# Substitutions in a nanobody against a DUF4136 domain-containing protein

The surface this nanobody covers on its target, a DUF4136 domain-containing protein, is a patch of strands and loops. The strands offer hydrophobic side chains, positive charges and exposed backbone, while the loops add polar groups and a tyrosine.

Target sequence: MKKTIMMTTIISLLSCNMSDSYNKLPFGGYEVDFEGGNNNRLMKNNKMLIDSGLVDCKYNEKYLLISVDTTYSMEPEKIRKSDLHYFLQDIVNDTIIKKVSYSDLRKIIKEKSLEDIDITK

Starting binder sequence: QWQLVESGGGLVQAGGSLRLSCTASGFTFSFYSMGWYRQTAGNEREWVAFINIGGRTLYADSVKGRFTISRDNAKNTVYLQMNSLKPEDTAVYYCAAAPGPIILEYHWGQGTPVTVSS

Predicted structure:
């Protein structure tokens, strides 16, 4: 009996904070917690990567984009987007998450057609 | 030049308590977030507790209500008070320091073994 695997290409445009403060991402061993105040944080494989200031976290099937406020603000979501620190990971090639500047990330978003997960706006 | 020295580990019966200490030198302690991790044979290091620069504490679910992390910036020391210990808490406990909030690199102590017998 032949099993036909129907690969439905669903572009999953998910915010890392869906319905609760805590979410486990379907890749990379990432766990995010939007507890509020200066406690928005990111873990990977049981290690803390961001202990405060997680603002935006969006991904599709290819890339993960993250923005972070580094000032320990109690309201990190109010920090100007151009003042945040940005990170990008290529999920498909399982690269190490890398810091990118605000301006470089905006160029990458255009070049790779990532407007649906654009955390710079 | 960086140093993290753990102490306070040992053998304890289930239900008992231990207090771990980690004394730091070679950096400005108050500018670093501090944490405790633990490791059992054949497994990756597991986060236990974290205290950030502002004094906010965070705990793994497996230790909430039993463990308390605290810091004394005047003594360059972070503590882990471990109460109601279980055999599952048996591990080597590591002190960790990182410049928060973006943690690209941890500085680790050498570890202090904790054994909880039933």
């Amino acid at each position: 009996m032949k099993k036909t695997i129907m690969m439905t290409t669903i572009i999953s445009l998910l915010s890392c904070n869906m319905s609760d403060s805590y979410n486990k991402l379907p890749f990379g061993g990432y766990e995010v917690d939007f507890e509020g105040g200066n406690n928005n944080r990111l873990m990977k494989n049981n290690k803390m990567l961001i202990d405060s200031g997680l603002v935006d976290c969006k991904y599709n099937e290819k890339y993960l984009l993250i923005s972070v406020d580094t000032t320990y603000s109690m309201e990190p979501e109010k920090i100007r987007k151009s003042d945040l620190h940005y990170f990008l990971q290529d999920i498909v090639n399982d690269t190490i998450i890398k810091k990118v500047s605000y301006s470089d990330l905006r160029k990458i978003i255009k070049e790779k057609s990532l407007e649906d997960i654009d955390i710079t706006k | 030049q960086w140093q993290l020295v753990e102490s306070g580990g040992g053998l304890v019966q289930a239900g008992g308590s231990l207090r771990l200490s980690c004394t730091a030198s070679g950096f400005t302690f108050s500018f670093y977030s501090m944490g405790w991790y633990r490791q059992t044979a054949g497994n990756e290091r597991e986060w236990v507790a974290f205290i950030n620069i502002g004094g906010r504490t965070l705990y793994a679910d497996s230790v909430k209500g039993r463990f308390t992390i605290s810091r004394d910036n005047a003594k360059n020391t972070v503590y882990l008070q471990m109460n109601s210990l279980k055999p599952e808490d048996t591990a080597v406990y590591y002190c960790a320091a990182a410049p928060g909030p973006i943690i690209l690199e941890y500085h680790w102590g050498q570890g202090t073994p904790v054994t909880v017998s039933s």

All structures and binding effects described here are computed rather than measured. Numbering is sequential along each chain and follows no antibody scheme.

The binder's third binding loop, CDR3, pairs backbone to backbone with target L49 and D51. CDR2 reaches target N39, R41 and Y72, CDR1 meets target D51, and the framework lies against target M43, K47 and M48. Each candidate makes substitutions in the template, meaning the best binder so far.

## I to F at position 53, I to M at 102, Y to N at 106

Relative to the starting template, these substitutions are likely very detrimental to binding. The original residues touch separate parts of the target: Y72 for position 53, V68, T70 and F87 for 102, and K47 and M48 for 106. The candidate cannot be placed reliably, so its new contacts are unknown.

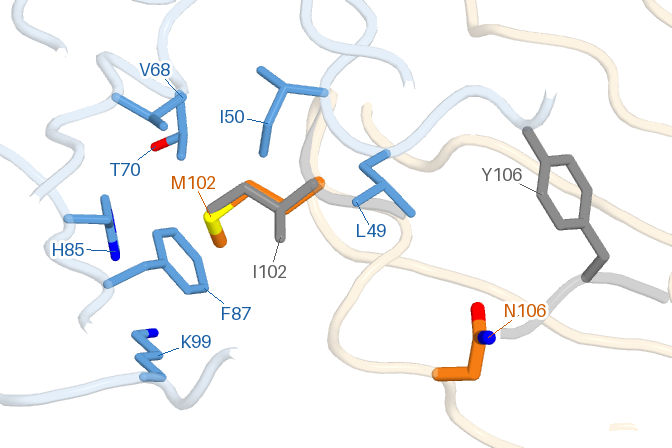
I to M at 102 and Y to N at 106 near target L49, V68 and F87, with old side chains gray, new ones orange and target residues blue. Here and below, any dashes link polar atoms that lie close in one sampled model; only those that persist from model to model count as bonds in the text.

## I to F at position 102

This substitution is predicted to make the binder far less sticky. Binder I102 nestles against target V68, T70 and F87. No dependable pose emerges with phenylalanine, whose rigid ring may be too large for that spot.

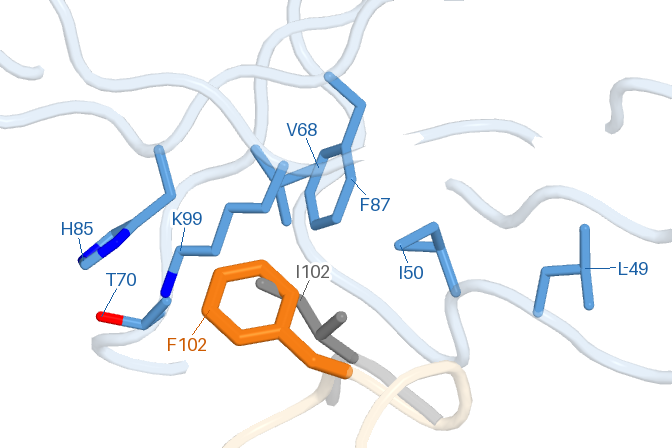
I to F at 102, beside target V68, T70 and F87.

## I to Q at position 53, L to D at 58, G to A at 100

This candidate should bind less tightly than the template. Binder I53 and L58 rest on target Y72 and R41, while binder G100 grazes target D51 and Y72. Aspartate could in principle pair with target R41, but the new arrangement is too uncertain to show it.

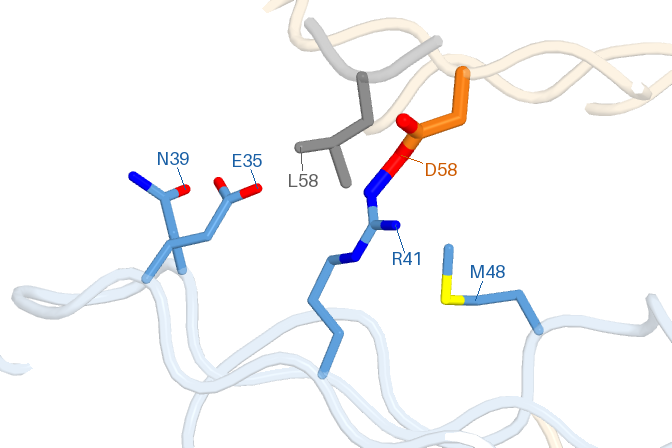
L to D at 58, near target N39, R41 and M48.

## N to Y at position 52, P to Y at 101, I to V at 103

These changes are likely to harm binding severely. Binder N52 and P101 both lean on target Y72, and binder I103 covers target M48, L49 and D51. Two added rings might crowd the loop, though there is no trustworthy pose to check.

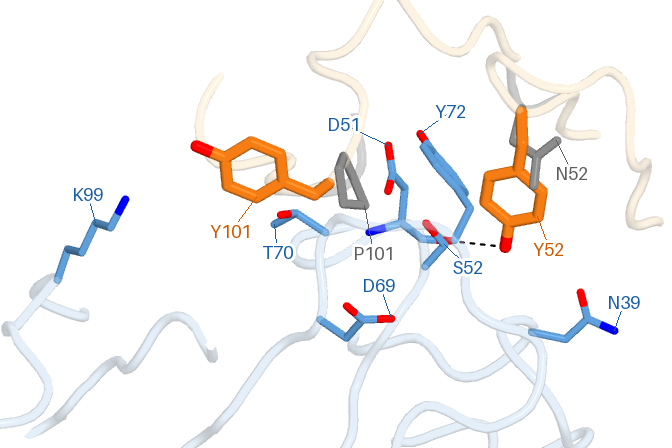
P to Y at 101 and N to Y at 52, near target D51, S52 and Y72.

## S to H at position 33, G to F at 100, P to I at 101

In the prediction, this set renders the binder much less sticky. Binder S33 and the backbone of binder P101 hydrogen-bond to target D51, with binder G100 close by. Every replacement is bulkier, suggesting crowding, but the candidate's placement is unresolved.

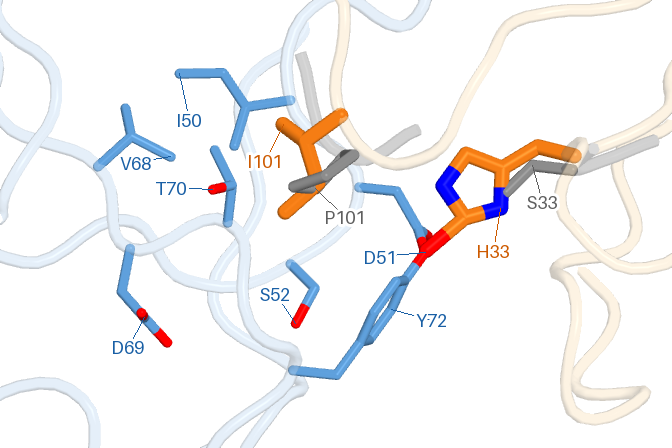
P to I at 101 and S to H at 33, near target D51, T70 and Y72.

## I to Q at position 102

The glutamine variant should bind far less tightly than the template, and it has no convincing pose. A polar amide is probably a poor partner for target V68 and F87. Together with the phenylalanine result, this suggests that both shape and hydrophobicity matter here.

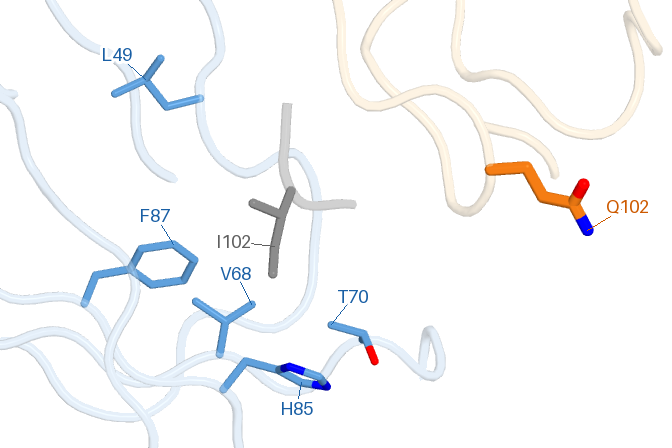
I to Q at 102, overlaid on the template's pose, near target V68, T70 and F87.

## R to L at position 56, P to S at 101, I to V at 103

This combination is likely very damaging to binding. Leucine cannot reproduce binder R56's hydrogen bond to target N39, and serine may loosen CDR3 where positions 101 and 103 pair with the target backbone. Without a reliable complex, the cause stays open.

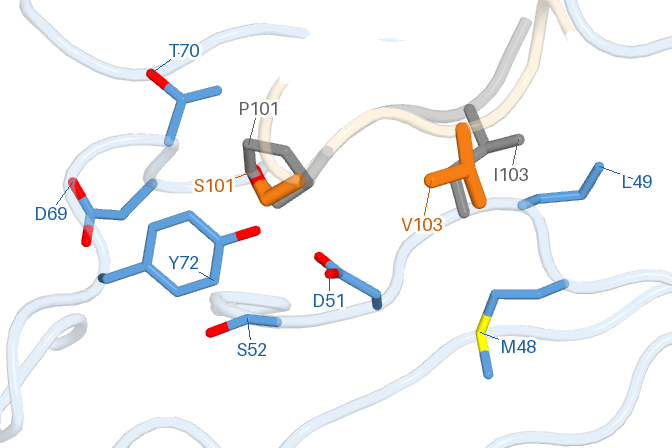
P to S at 101 and I to V at 103, near target L49, D51 and Y72.

## G to R at position 54

Arginine here is predicted to make the binder stickier. Glycine has no lasting target contact, whereas the long new side chain lies against target Y72. Arginine often stacks well on aromatic rings, which may outweigh binder R56 now sitting near the similarly charged target R41. This candidate becomes the template.

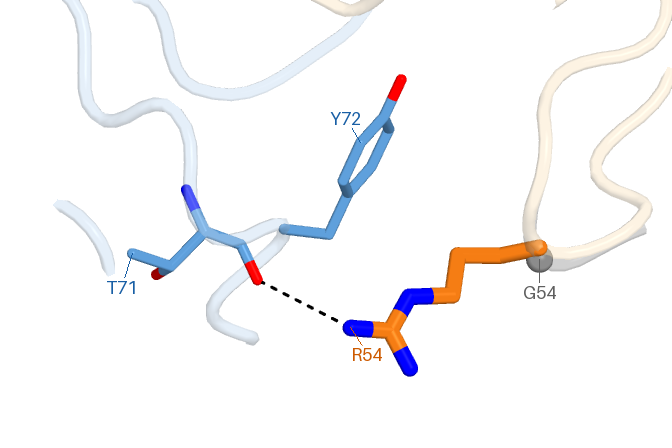
G to R at 54, beside target T71 and Y72.

## L to R at position 58

This variant should bind much less tightly than the new template. Leucine rests against target R41, but arginine loses that contact and only brushes target M48. Repulsion between positive charges is a plausible reason.

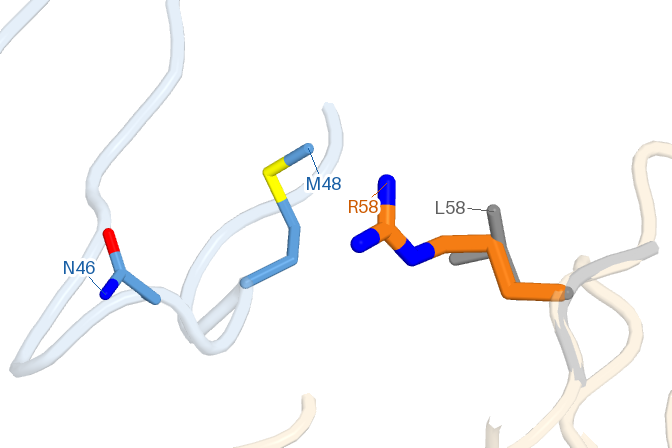
L to R at 58 near target N46 and M48, with the old binder overlaid on the new pose.

## G to P at position 100

Proline is likely detrimental to binding relative to the template. It sits more fully against target Y72 than glycine does, and the binder gains contacts with target K47 and M48, although binder I102 leaves target H85. These mostly added contacts do not explain the decline.

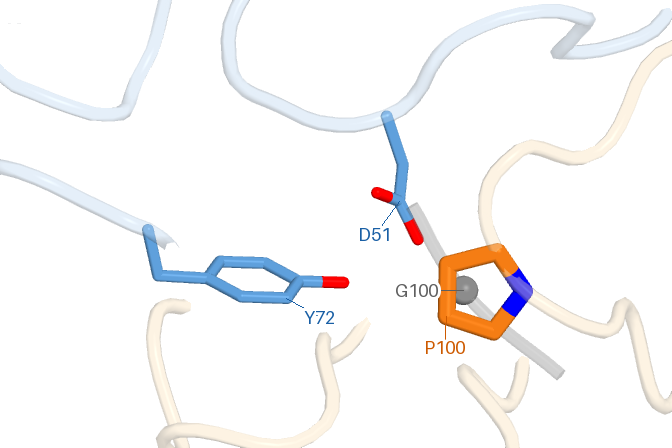
G to P at 100, beside target D51 and Y72.

## S to R at position 33, L to D at 58, Y to L at 106

These substitutions are expected to leave the binder far less sticky. They remove the hydroxyls of binder S33 and Y106, residues that hydrogen-bond to target D51 and M48, along with the leucine against target R41. No credible pose shows whether the new charges find partners.

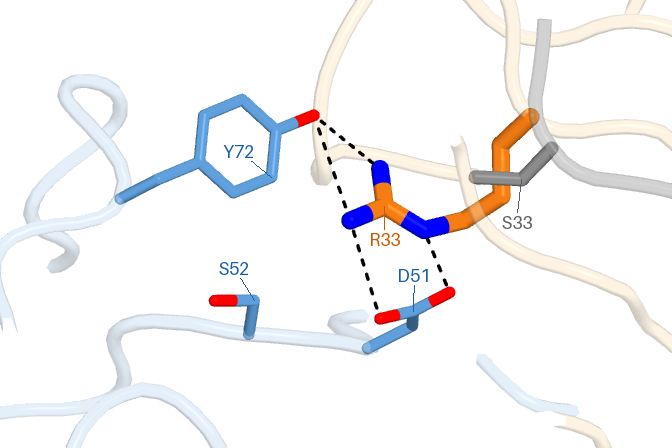
S to R at 33, near target D51, S52 and Y72.

## S to K at position 33, I to Y at 53, Y to F at 106

This candidate should hold the target far more weakly than the template does. The same hydroxyls disappear, and a larger residue replaces the isoleucine on target Y72. Placement is again uncertain, but lysine, like arginine, may be too long to replace serine beside target D51.

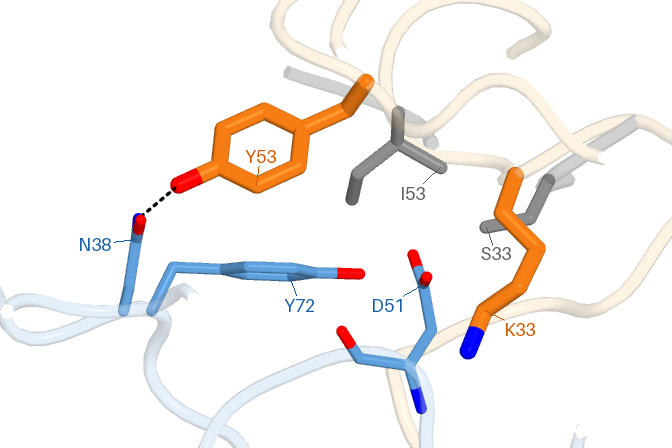
S to K at 33 and I to Y at 53, near target N38, D51 and Y72.

## T to A at position 57, L to F at 58, I to V at 103

Together these are likely unfavorable for binding. Position 57 makes no steady contact either way. Binder F58 keeps target R41 and adds M48, while binder V103 preserves the backbone bond to target L49 and adds D51. The contacts offer no clear reason for the loss.

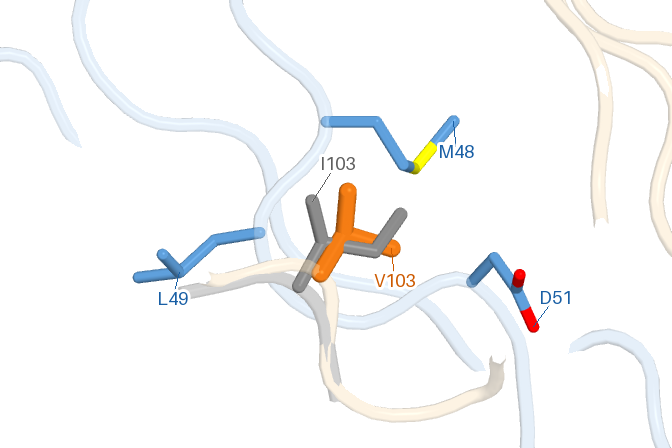
I to V at 103, beside target M48, L49 and D51.

## F to D at position 31, L to Y at 58, I to G at 103

This set is predicted to render the binder stickier. Binder Y58 retains target R41, reaches M48 and hydrogen-bonds to N39, so its ring and hydroxyl appear to suit this partly polar patch. Position 31 has no steady contact before or after.

Binder G103 gives up side-chain packing on target M48 and L49 but keeps the backbone bond. Binder L104 now covers target L49 and binder W108 meets target K47, while some packing on target N39 and H85 is lost. No single substitution can take the credit, and all three join R54 in the template.

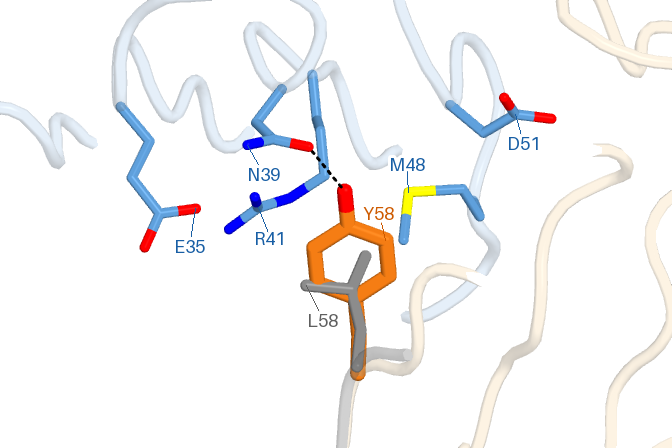
L to Y at 58, near target N39, R41 and M48.

## R to G at position 54, Y to F at 58, G to V at 103

This variant should bind far less tightly than the updated template. Glycine loses binder R54's hydrogen bond to the target T71 backbone and most contact with Y72. Phenylalanine keeps the packing at 58 but cannot bond to target N39. Valine restores packing on target M48 and L49, yet contacts with target K47 and V68 drop away elsewhere.

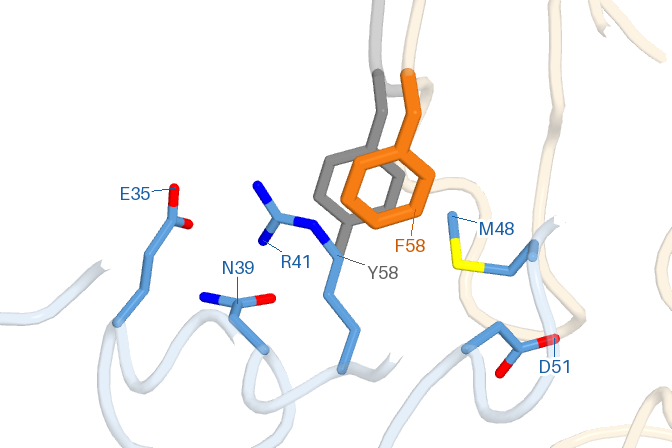
Y to F at 58, near target N39, R41 and M48.

## I to Y at position 53, R to H at 56, Y to I at 58

These substitutions are likely highly detrimental to binding. Binder Y53 still touches target Y72, and binder H56 bonds to target N38 and N39, but position 58 trades target N39 and R41 for D51. Binder S33 and P101 both lose their hydrogen bonds to target D51, which may outweigh new framework contacts.

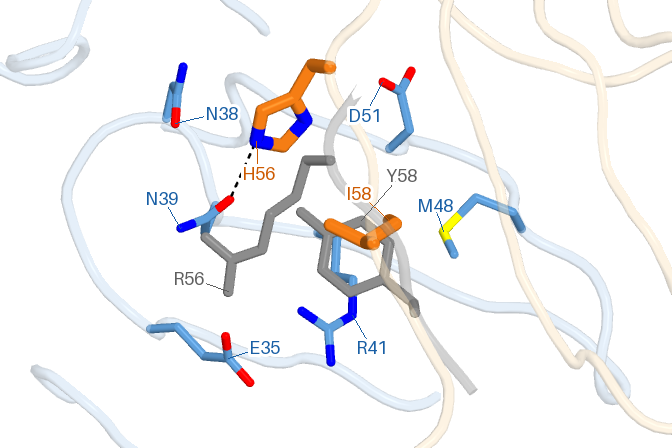
Y to I at 58 and R to H at 56, near target N38, N39, R41 and D51.

## Y to L at position 58, G to V at 103, Y to L at 106

The modelled binder becomes much less sticky with these changes. Binder L58 merely skims target M48, binder L106 loses tyrosine's hold on target K47 and M48, and binder S33 releases target D51. Valine's added packing and a new bond from binder N52 to target D51 apparently cannot compensate.

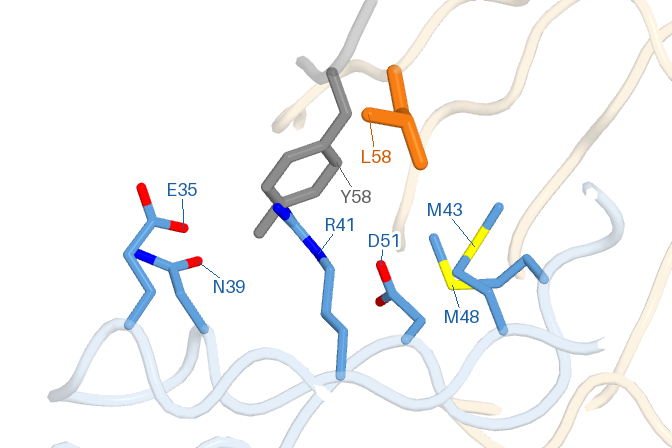
Y to L at 58, near target N39, R41 and M48.

## The resulting design

The best design carries F to D at position 31, G to R at 54, L to Y at 58 and I to G at 103. It is predicted to bind far better than the starting nanobody, with a confidently modelled interface.

Final binder sequence: QWQLVESGGGLVQAGGSLRLSCTASGFTFSDYSMGWYRQTAGNEREWVAFINIRGRTYYADSVKGRFTISRDNAKNTVYLQMNSLKPEDTAVYYCAAAPGPIGLEYHWGQGTPVTVSS

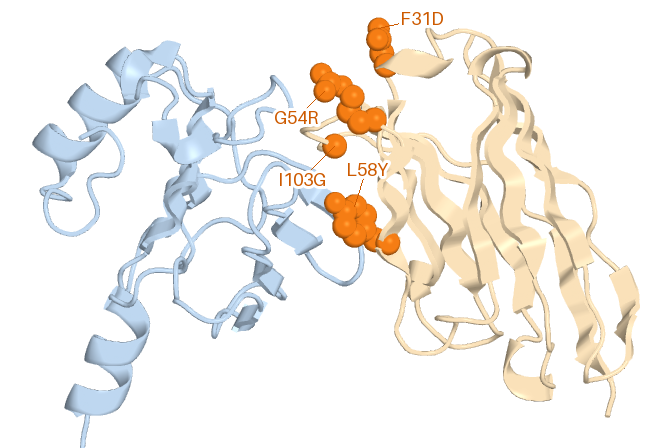
The whole final complex, with the target pale blue, the binder pale orange and substituted side chains as orange spheres.

## What this target wants from a binder

The predictions favor a CDR3 whose backbone pairs with target L49 and D51. In the best binder, P101 and G103 make those bonds, while the aliphatic I102 and L104 cover target V68, F87 and L49.

Around that core, they favor a small hydroxyl at binder position 33 for target D51 and arginine at 54 for target T71 and Y72. Tyrosines at binder positions 58 and 106 combine packing with hydrogen bonds, to target N39 and the M48 backbone respectively.

Single substitutions argue against phenylalanine or glutamine at 102, arginine at 58 and proline at 100. Large residues at 33 and replacements of binder I53, R56, P101 or Y106 also look unfavorable, though that evidence comes only from combined changes.